# Minibinder variants against lymphocyte antigen 75

The target was the C-type lectin domain of human lymphocyte antigen 75.

Target sequence: NDASSDKMCPPDEGWKRHGETCYKIYEDEVPFGTNCNLTITSRFEQEYLNDLMKKYDKSLRKYFWTGLRDVDSCGEYNWATVGGRRRAVTFSNWNFLEPASPGGCVAMSTGKSVGKWEVKDCRSFKALSICKK

Starting binder sequence: MTYFQRQYLKAQKSIDHEEYERFKKEFIKKIAEDLLKEKKKIKTRKDRKKLIRKLIKKYIDRDPSNDIVNYLLRQYKRYLIKRGIKPDWDDDDN

Modelled complex:
Amino acid sequence: NDASSDKMCPPDEGWKRHGETCYKIYEDEVPFGTNCNLTITSRFEQEYLNDLMKKYDKSLRKYFWTGLRDVDSCGEYNWATVGGRRRAVTFSNWNFLEPASPGGCVAMSTGKSVGKWEVKDCRSFKALSICKK
Amino acid sequence: MTYFQRQYLKAQKSIDHEEYERFKKEFIKKIAEDLLKEKKKIKTRKDRKKLIRKLIKKYIDRDPSNDIVNYLLRQYKRYLIKRGIKPDWDDDDN
Repeated sequence: NDASSDKMCPPDEGWKRHGETCYKIYEDEVPFGTNCNLTITSRFEQEYLNDLMKKYDKSLRKYFWTGLRDVDSCGEYNWATVGGRRRAVTFSNWNFLEPASPGGCVAMSTGKSVGKWEVKDCRSFKALSICKK
Repeated sequence: MTYFQRQYLKAQKSIDHEEYERFKKEFIKKIAEDLLKEKKKIKTRKDRKKLIRKLIKKYIDRDPSNDIVNYLLRQYKRYLIKRGIKPDWDDDDN
């Protein structure tokens, strides 16, 4: 067990290490929140997250929030960053024909289309969260 | 595998978000074109939705959610307006 890895991603606090990034699932199903701001910028990262979610949710019925949303309700979805700047999507994993609504927040399904991005109502839809650091 | 199945899979494997946007635009246009061809025969919102589901099954082999069907119907209305064709229904038509 690498003591440097444990300091970076404390497993007793629920963090799991993947390369130089730590991920943690928060089990409460909540409306969209900005405290995690999960970004997904590569297929490799998406595939790791798919595996993580599948290990956690054996029921295949849960959703997990990303940090992706359409703030201005203009149909343009962007990642939130530190300081409130918006970062454009470069890698995407949209479910079939998504986004199909403006003004929403984006969650990932764990069903047969695990990890596919779907627009949900930011306030009324509840999902788990994944944070990274 | 159909043309649209191949294009969808290509777009999903690419790191190029633009490939997905091209697929989406092309598919929406194809559905709108097919709906327009049947405009005289298809008079109700229910029948338009039924045709949309049939077309998605034909081209992609998928059973779409109601949200996707409603989205494509909104896109069809926009397609008609752009071409100067008056939609013969209201947005609230159920």

Nothing was assayed; all structures and effects on binding were a model's predictions.

## Helix 1 and target K116

With Q to M at position 12 and R to K at position 48, the binder was expected to bind less tightly. Binder Q12, in helix 1, had hydrogen-bonded to target R43, K116 and the W94 backbone. Methionine, lacking the amide, made only a backbone bond to K116, and binder F27 and I56 lost contact with target F96. Position 48, in helix 3, stayed off the interface, but neither mutation could be blamed alone. The starting sequence remained the working design.

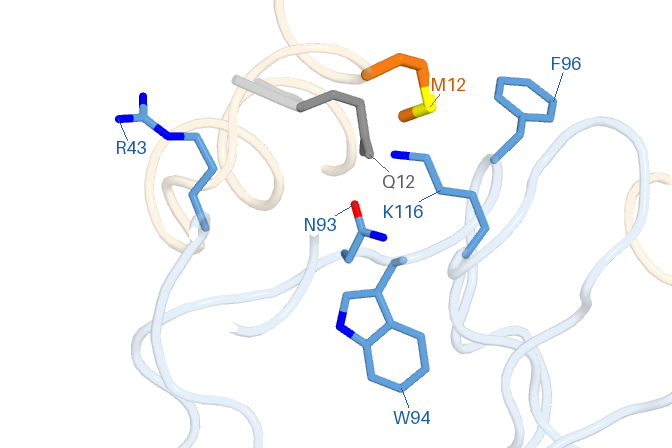
Q to M at position 12, with the old side chain in gray, the new one in orange and target R43, N93, W94, F96 and K116 in blue. Dashes in these pictures mark polar contacts in a single prediction; the text goes by what most predictions agree on, which may be fewer bonds.

The predicted consequence of Q to E at position 12 and I to L at position 85 was roughly preserved binding. Glutamate formed a salt bridge with target K116, which may have offset the loss of glutamine's hydrogen bonds. Loop position 85 had no lasting contact either way. Neither mutation was kept.

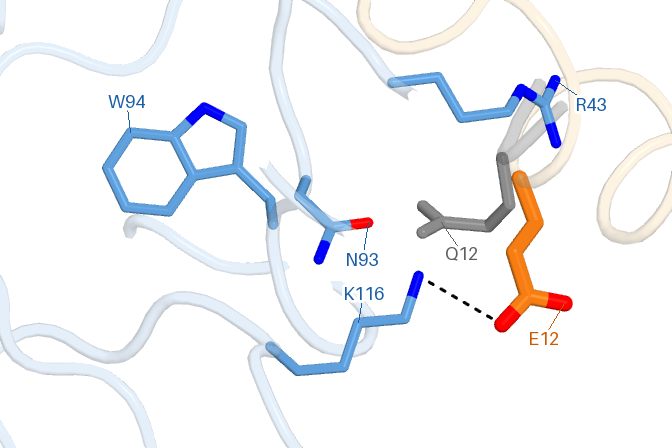
Q to E at position 12, beside target R43, N93, W94 and K116.

## Helix 4 and the binder's loops

Introduced together, R to E at position 62 and D to K at position 67 improved the computed affinity. Loop position 62 gave up its packing against target F96. In helix 4, where aspartate had made no stable contact, lysine formed a salt bridge with target E98 and a hydrogen bond to the V119 backbone. A positive charge facing E98 was a plausible benefit, although the mutations were not tested separately. Both entered the working design.

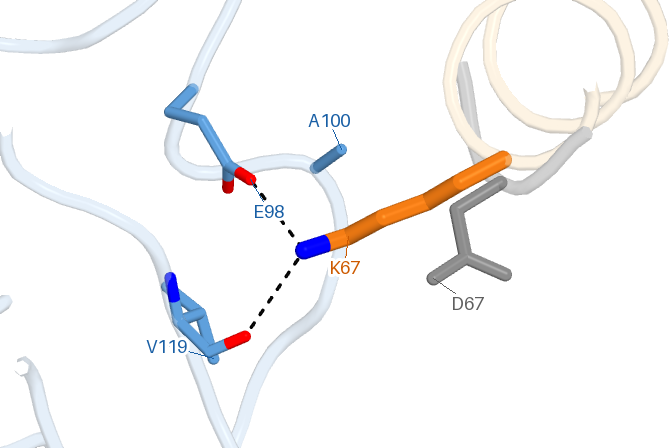
D to K at position 67, with target E98, A100 and V119.

Pairing A to N at position 32 with I to L at position 60 was predicted to be highly detrimental relative to the working design. Binder I60 had rested against target F96 from a loop, while A32, in helix 2, lay outside the interface. The variant could not be placed reliably on the target, so no new contacts explained the loss, and it was dropped.

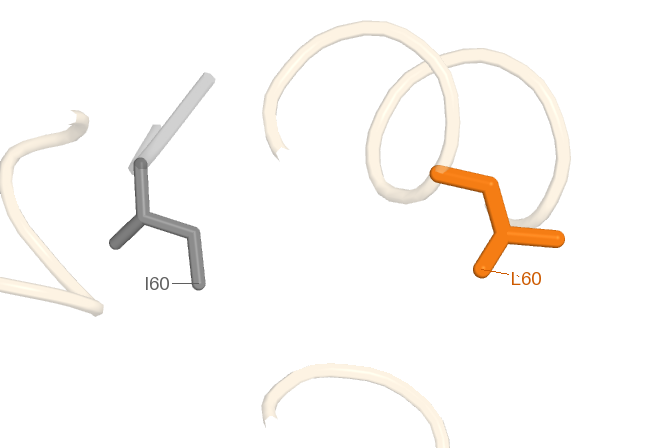
I to L at position 60, with the old binder overlaid on the new pose and no target residue near enough to draw.

Under K to S at position 43, modelled binding was better. Neither residue at this loop position engaged the target steadily. The backbone of binder Q12 regained its hydrogen bond to target R43, but the contacts did not show why this mutation helped. It was carried forward.

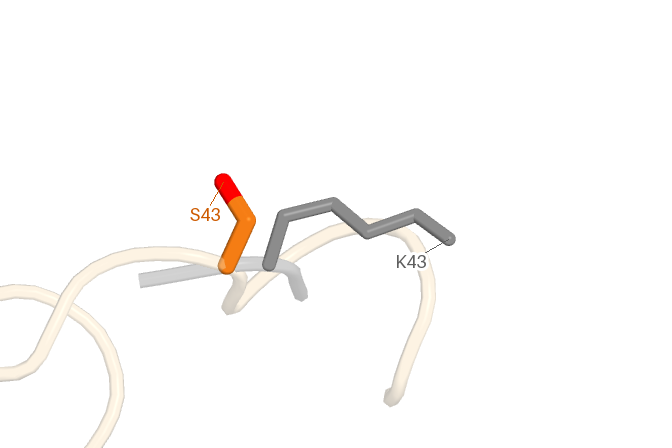
K to S at binder position 43, with no target residue in drawing range.

## The face meeting target loop V89 to A100

With Q to E at position 12, K to R at position 24, K to I at position 67 and I to M at position 68, the binder was expected to bind far less tightly. Isoleucine lost the lysine's links to target E98 and V119. Binder M68 lay against target L97, E98 and A100 but left F96, while R24, in helix 2, added a bond to the target L97 backbone. Binder F23 and F27 lost target F96 and L97, respectively. Poorer burial of this hydrophobic pair may have contributed, and the variant was discarded.

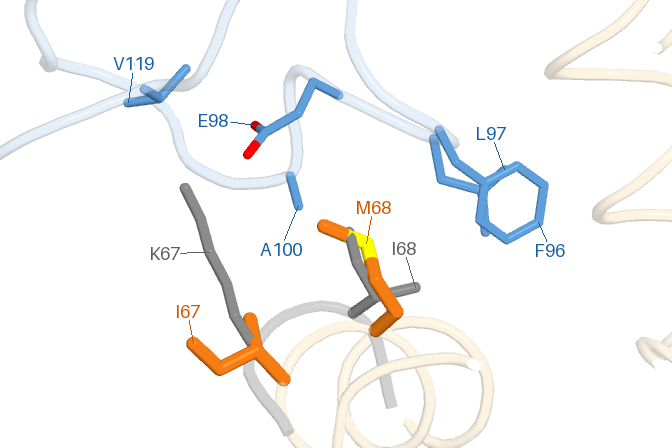
I to M at position 68 and K to I at position 67, with target F96, L97, E98, A100 and V119.

The computed consequence of I to N at position 15, H to Q at position 17, K to M at position 24 and K to N at position 67 was greatly weakened binding. Binder N15 gained hydrogen bonds to target R43, S92 and N93, and binder Q17 to target S92 and W94. However, position 24 lost its bond to the target P99 backbone, position 67 lost its salt bridge, and binder F23 and F27 came away from target F96. The new polar contacts apparently could not compensate, and the working design stood.

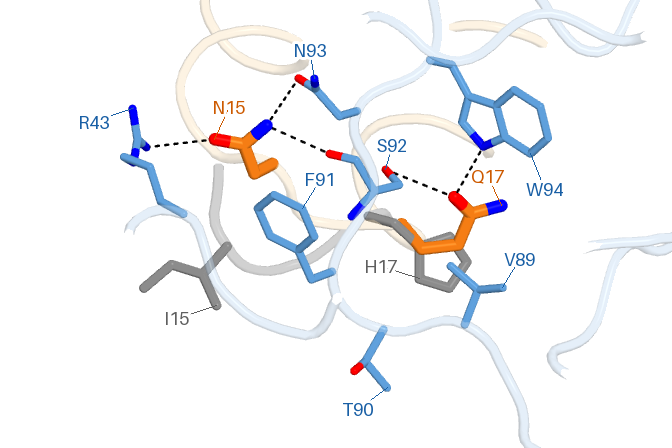
H to Q at position 17 and I to N at position 15, with target R43 and V89 through W94.

Introduced as a set, I to Q at position 15, D to L at position 16, H to F at position 17 and K to L at position 24 severely compromised the predicted affinity. Binder I15 and D16 had only grazed the target, whereas H17 had lain against target V89, T90 and S92, and binder K24 had bonded to the target P99 backbone. Hydrophobic replacements may have suited these partly polar sites poorly, but no trustworthy pose emerged to check this. None was kept.

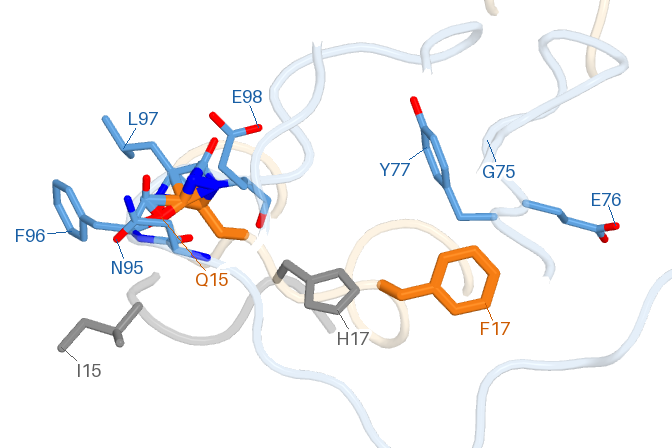
I to Q at position 15 and H to F at position 17, with the old binder overlaid on the new pose beside target G75 through Y77 and N95 through E98.

Combining D to P at position 63 with Y to N at position 71 was expected to be strongly detrimental. Loop position 63 stayed clear of the target, and position 71, in helix 4, still touched target A100. Farther away, binder H17 lost its backbone bond to target T90 and its packing against S92, while binder I15 settled against target R43 and F91. This suggested a shifted fit, since the local contacts explained little. The pair was set aside.

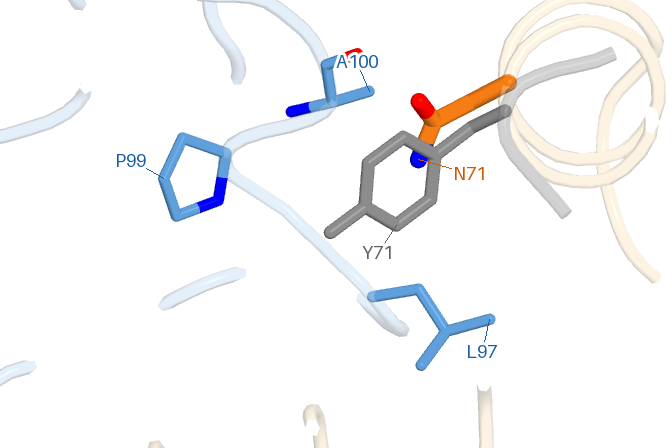
Y to N at position 71, with target L97, P99 and A100.

Under Y to R at position 20 and K to F at position 67, predicted binding was far worse. Binder Y20, in helix 2, had packed against target W94 and E98 and hydrogen-bonded to the backbone of N95, L97 and E98. Flexible arginine probably could not replace that combination of ring and hydroxyl, and phenylalanine could not form K67's salt bridge. The pose was too uncertain to confirm either idea, and the variant was dropped.

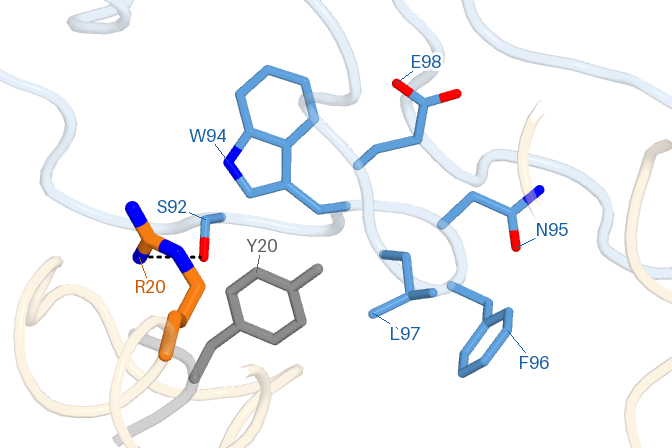
Y to R at position 20, with target S92 and W94 through E98.

With F to W at position 23 and K to V at position 24, the binder was expected to bind less tightly. The larger ring reached target L97 as well as F96. Valine still touched L97 but lost the bond to the target P99 backbone, and binder Y20 lost its packing against target E98. These losses may have outweighed the added contact. The working design was unchanged.

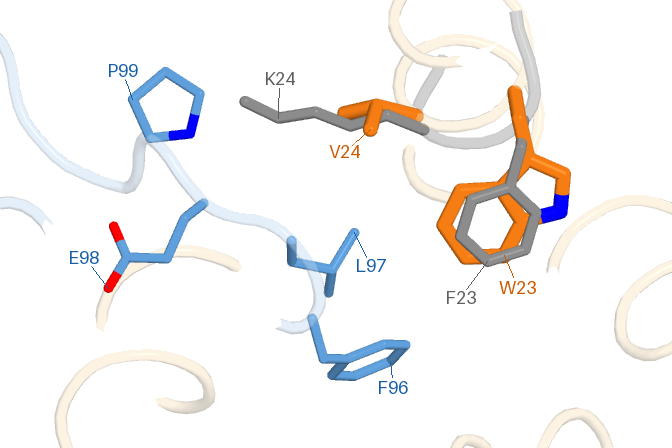
F to W at position 23 and K to V at position 24, with target F96 through P99.

## Position 12 between target R43 and K116

The modelled consequence of Q to M at position 12 alone was essentially preserved binding. Methionine exchanged the backbone bond to target R43 for one to K116 and packed against target N95, F96 and K116. Its earlier poor showing may therefore have reflected the accompanying mutation or the older background. It was not adopted.

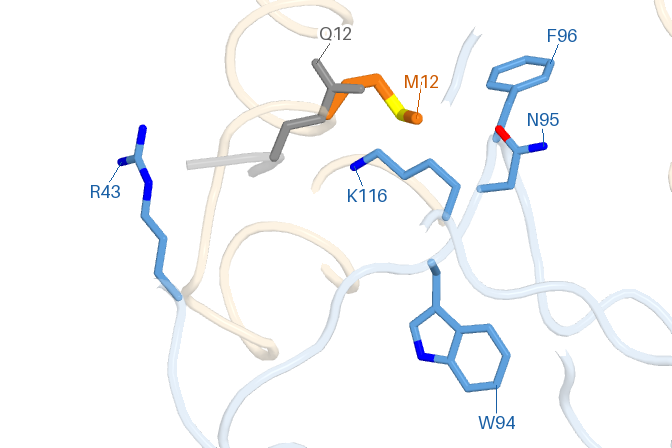
Q to M at position 12, with target R43, W94, N95, F96 and K116.

Introduced by itself, Q to E at position 12 left the predicted affinity about the same. The backbone bond again moved from target R43 to K116, this time without a salt bridge. The position appeared tolerant of quite different chemistry, and glutamine stayed.

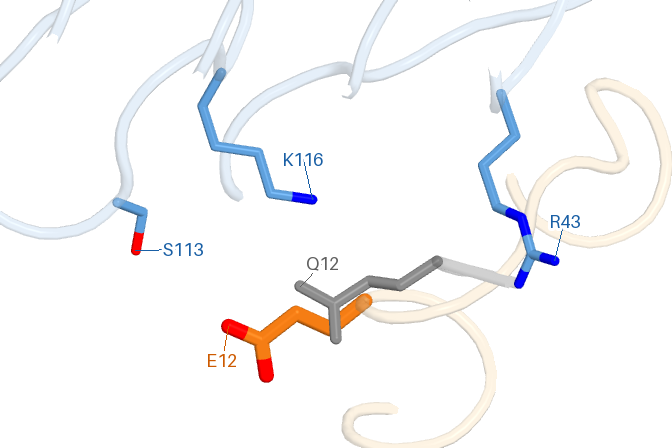
Q to E at position 12, with target R43, S113 and K116.

## Contacts around target S92, F96 and E98

Together, I to G at position 15, D to P at position 63, Y to N at position 71 and D to S at position 90 were predicted to be beneficial. Where isoleucine had only brushed target T90 and F91, glycine made a backbone-to-backbone hydrogen bond with target S92. Binder N71 still met target A100, and binder P63 and S90 had no stable contacts. Because the mutations at 63 and 71 had fared badly on the same background, the rescue lay with G15, S90 or both. Glycine seemed likelier, as its flexibility could let the backbones approach. All four joined the working design.

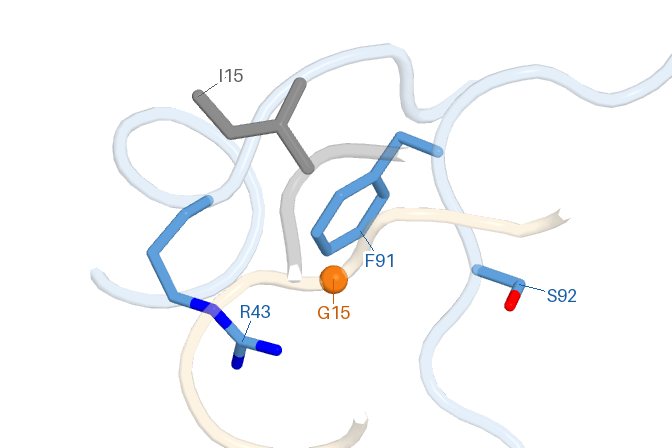
I to G at position 15, with target R43, F91 and S92.

Under K to N at position 67, computed binding was largely unaffected. Asparagine lost the salt bridge to target E98 and the bond to V119, and only skimmed A100. The bridge thus seemed dispensable in this background, a caution against attributing earlier outcomes to it alone. Lysine was retained.

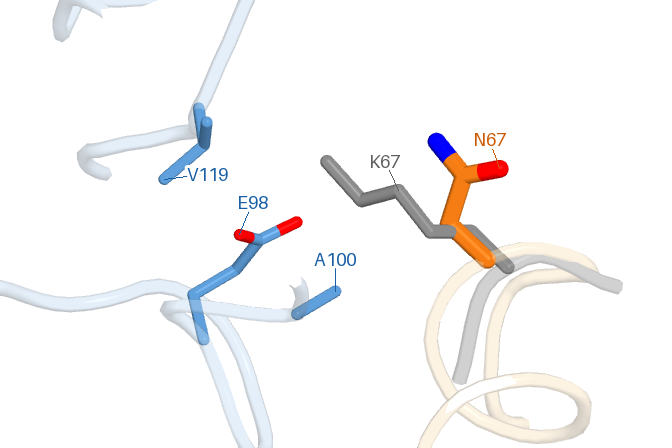
K to N at position 67, with target E98, A100 and V119.

With G to W at position 15 and H to R at position 17, the binder was expected to bind less tightly. Tryptophan kept the backbone bond to target S92 and spread over R43, Q46, E47, F91 and N93. Arginine lost histidine's packing against target V89 and its hydrogen bond to S92, and binder K67 came near the like-charged target K120. These costs may have exceeded any gain from the larger surface, and neither mutation was kept.

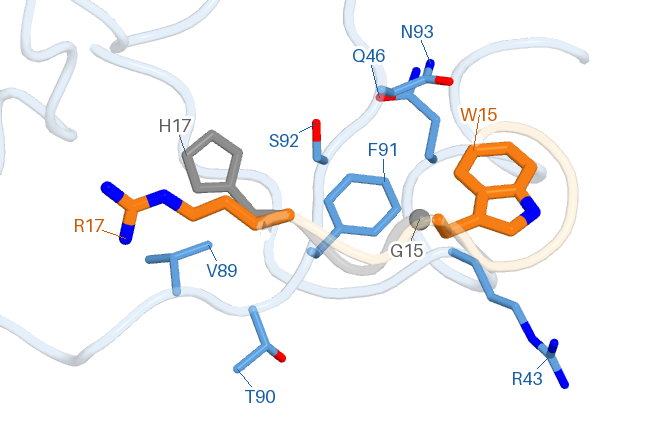
G to W at position 15 and H to R at position 17, with target R43, Q46 and V89 through N93.

The predicted consequence of I to M at position 56 was little change in binding. Methionine packed against target F96 from helix 3 as isoleucine had, suggesting that either hydrophobic side chain could serve. Isoleucine stayed.

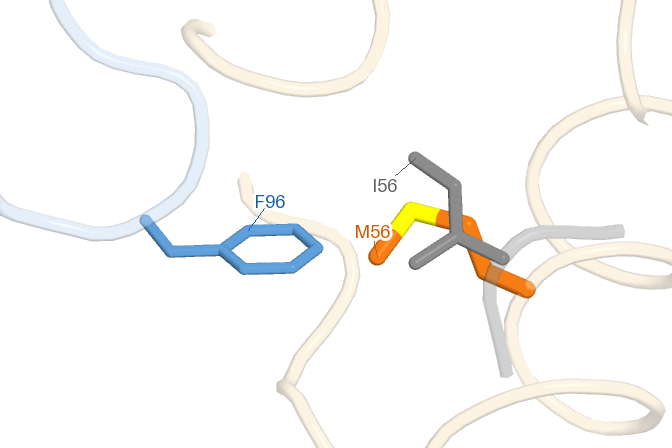
I to M at position 56, with target F96.

## The whole interface

The best design was predicted to bind far better than the start. It carried I to G at position 15, K to S at 43, R to E at 62, D to P at 63, D to K at 67, Y to N at 71 and D to S at 90.

Final binder sequence: MTYFQRQYLKAQKSGDHEEYERFKKEFIKKIAEDLLKEKKKISTRKDRKKLIRKLIKKYIDEPPSNKIVNNLLRQYKRYLIKRGIKPDWSDDDN

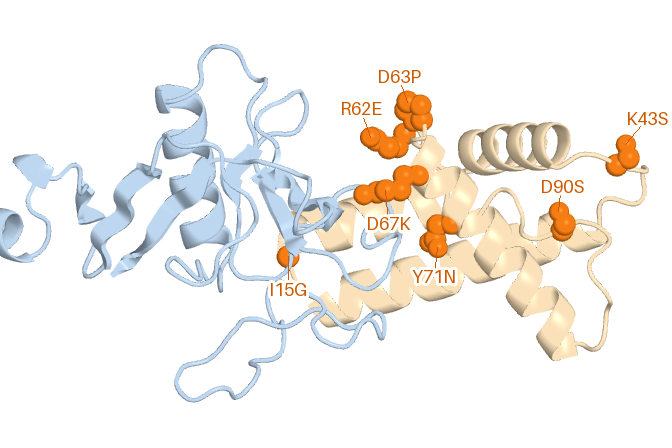
The final complex, with the target in pale blue, the binder in pale orange and side chains that differ from the start as orange spheres.

The predictions favored a hydrophobic cradle for target F96 and L97, built from aromatic side chains at binder positions 8, 23 and 27 and aliphatic ones at 56, 60, 68 and 72. Around it, they favored hydrogen bonds to the target loop's backbone: a small, flexible binder G15 opposite S92, H17 opposite T90, Y20 opposite N95, L97 and E98, and K24 opposite P99. Binder K67 complemented target E98 but could give way to asparagine, and position 12 accepted glutamine, methionine or glutamate.

The predictions disfavored every variant that replaced binder H17, Y20, K24 or I60, although none of these was mutated alone. They also argued against adding bulk or hydrogen bonds at the expense of existing bonds to the target loop or the packing around F96 and L97.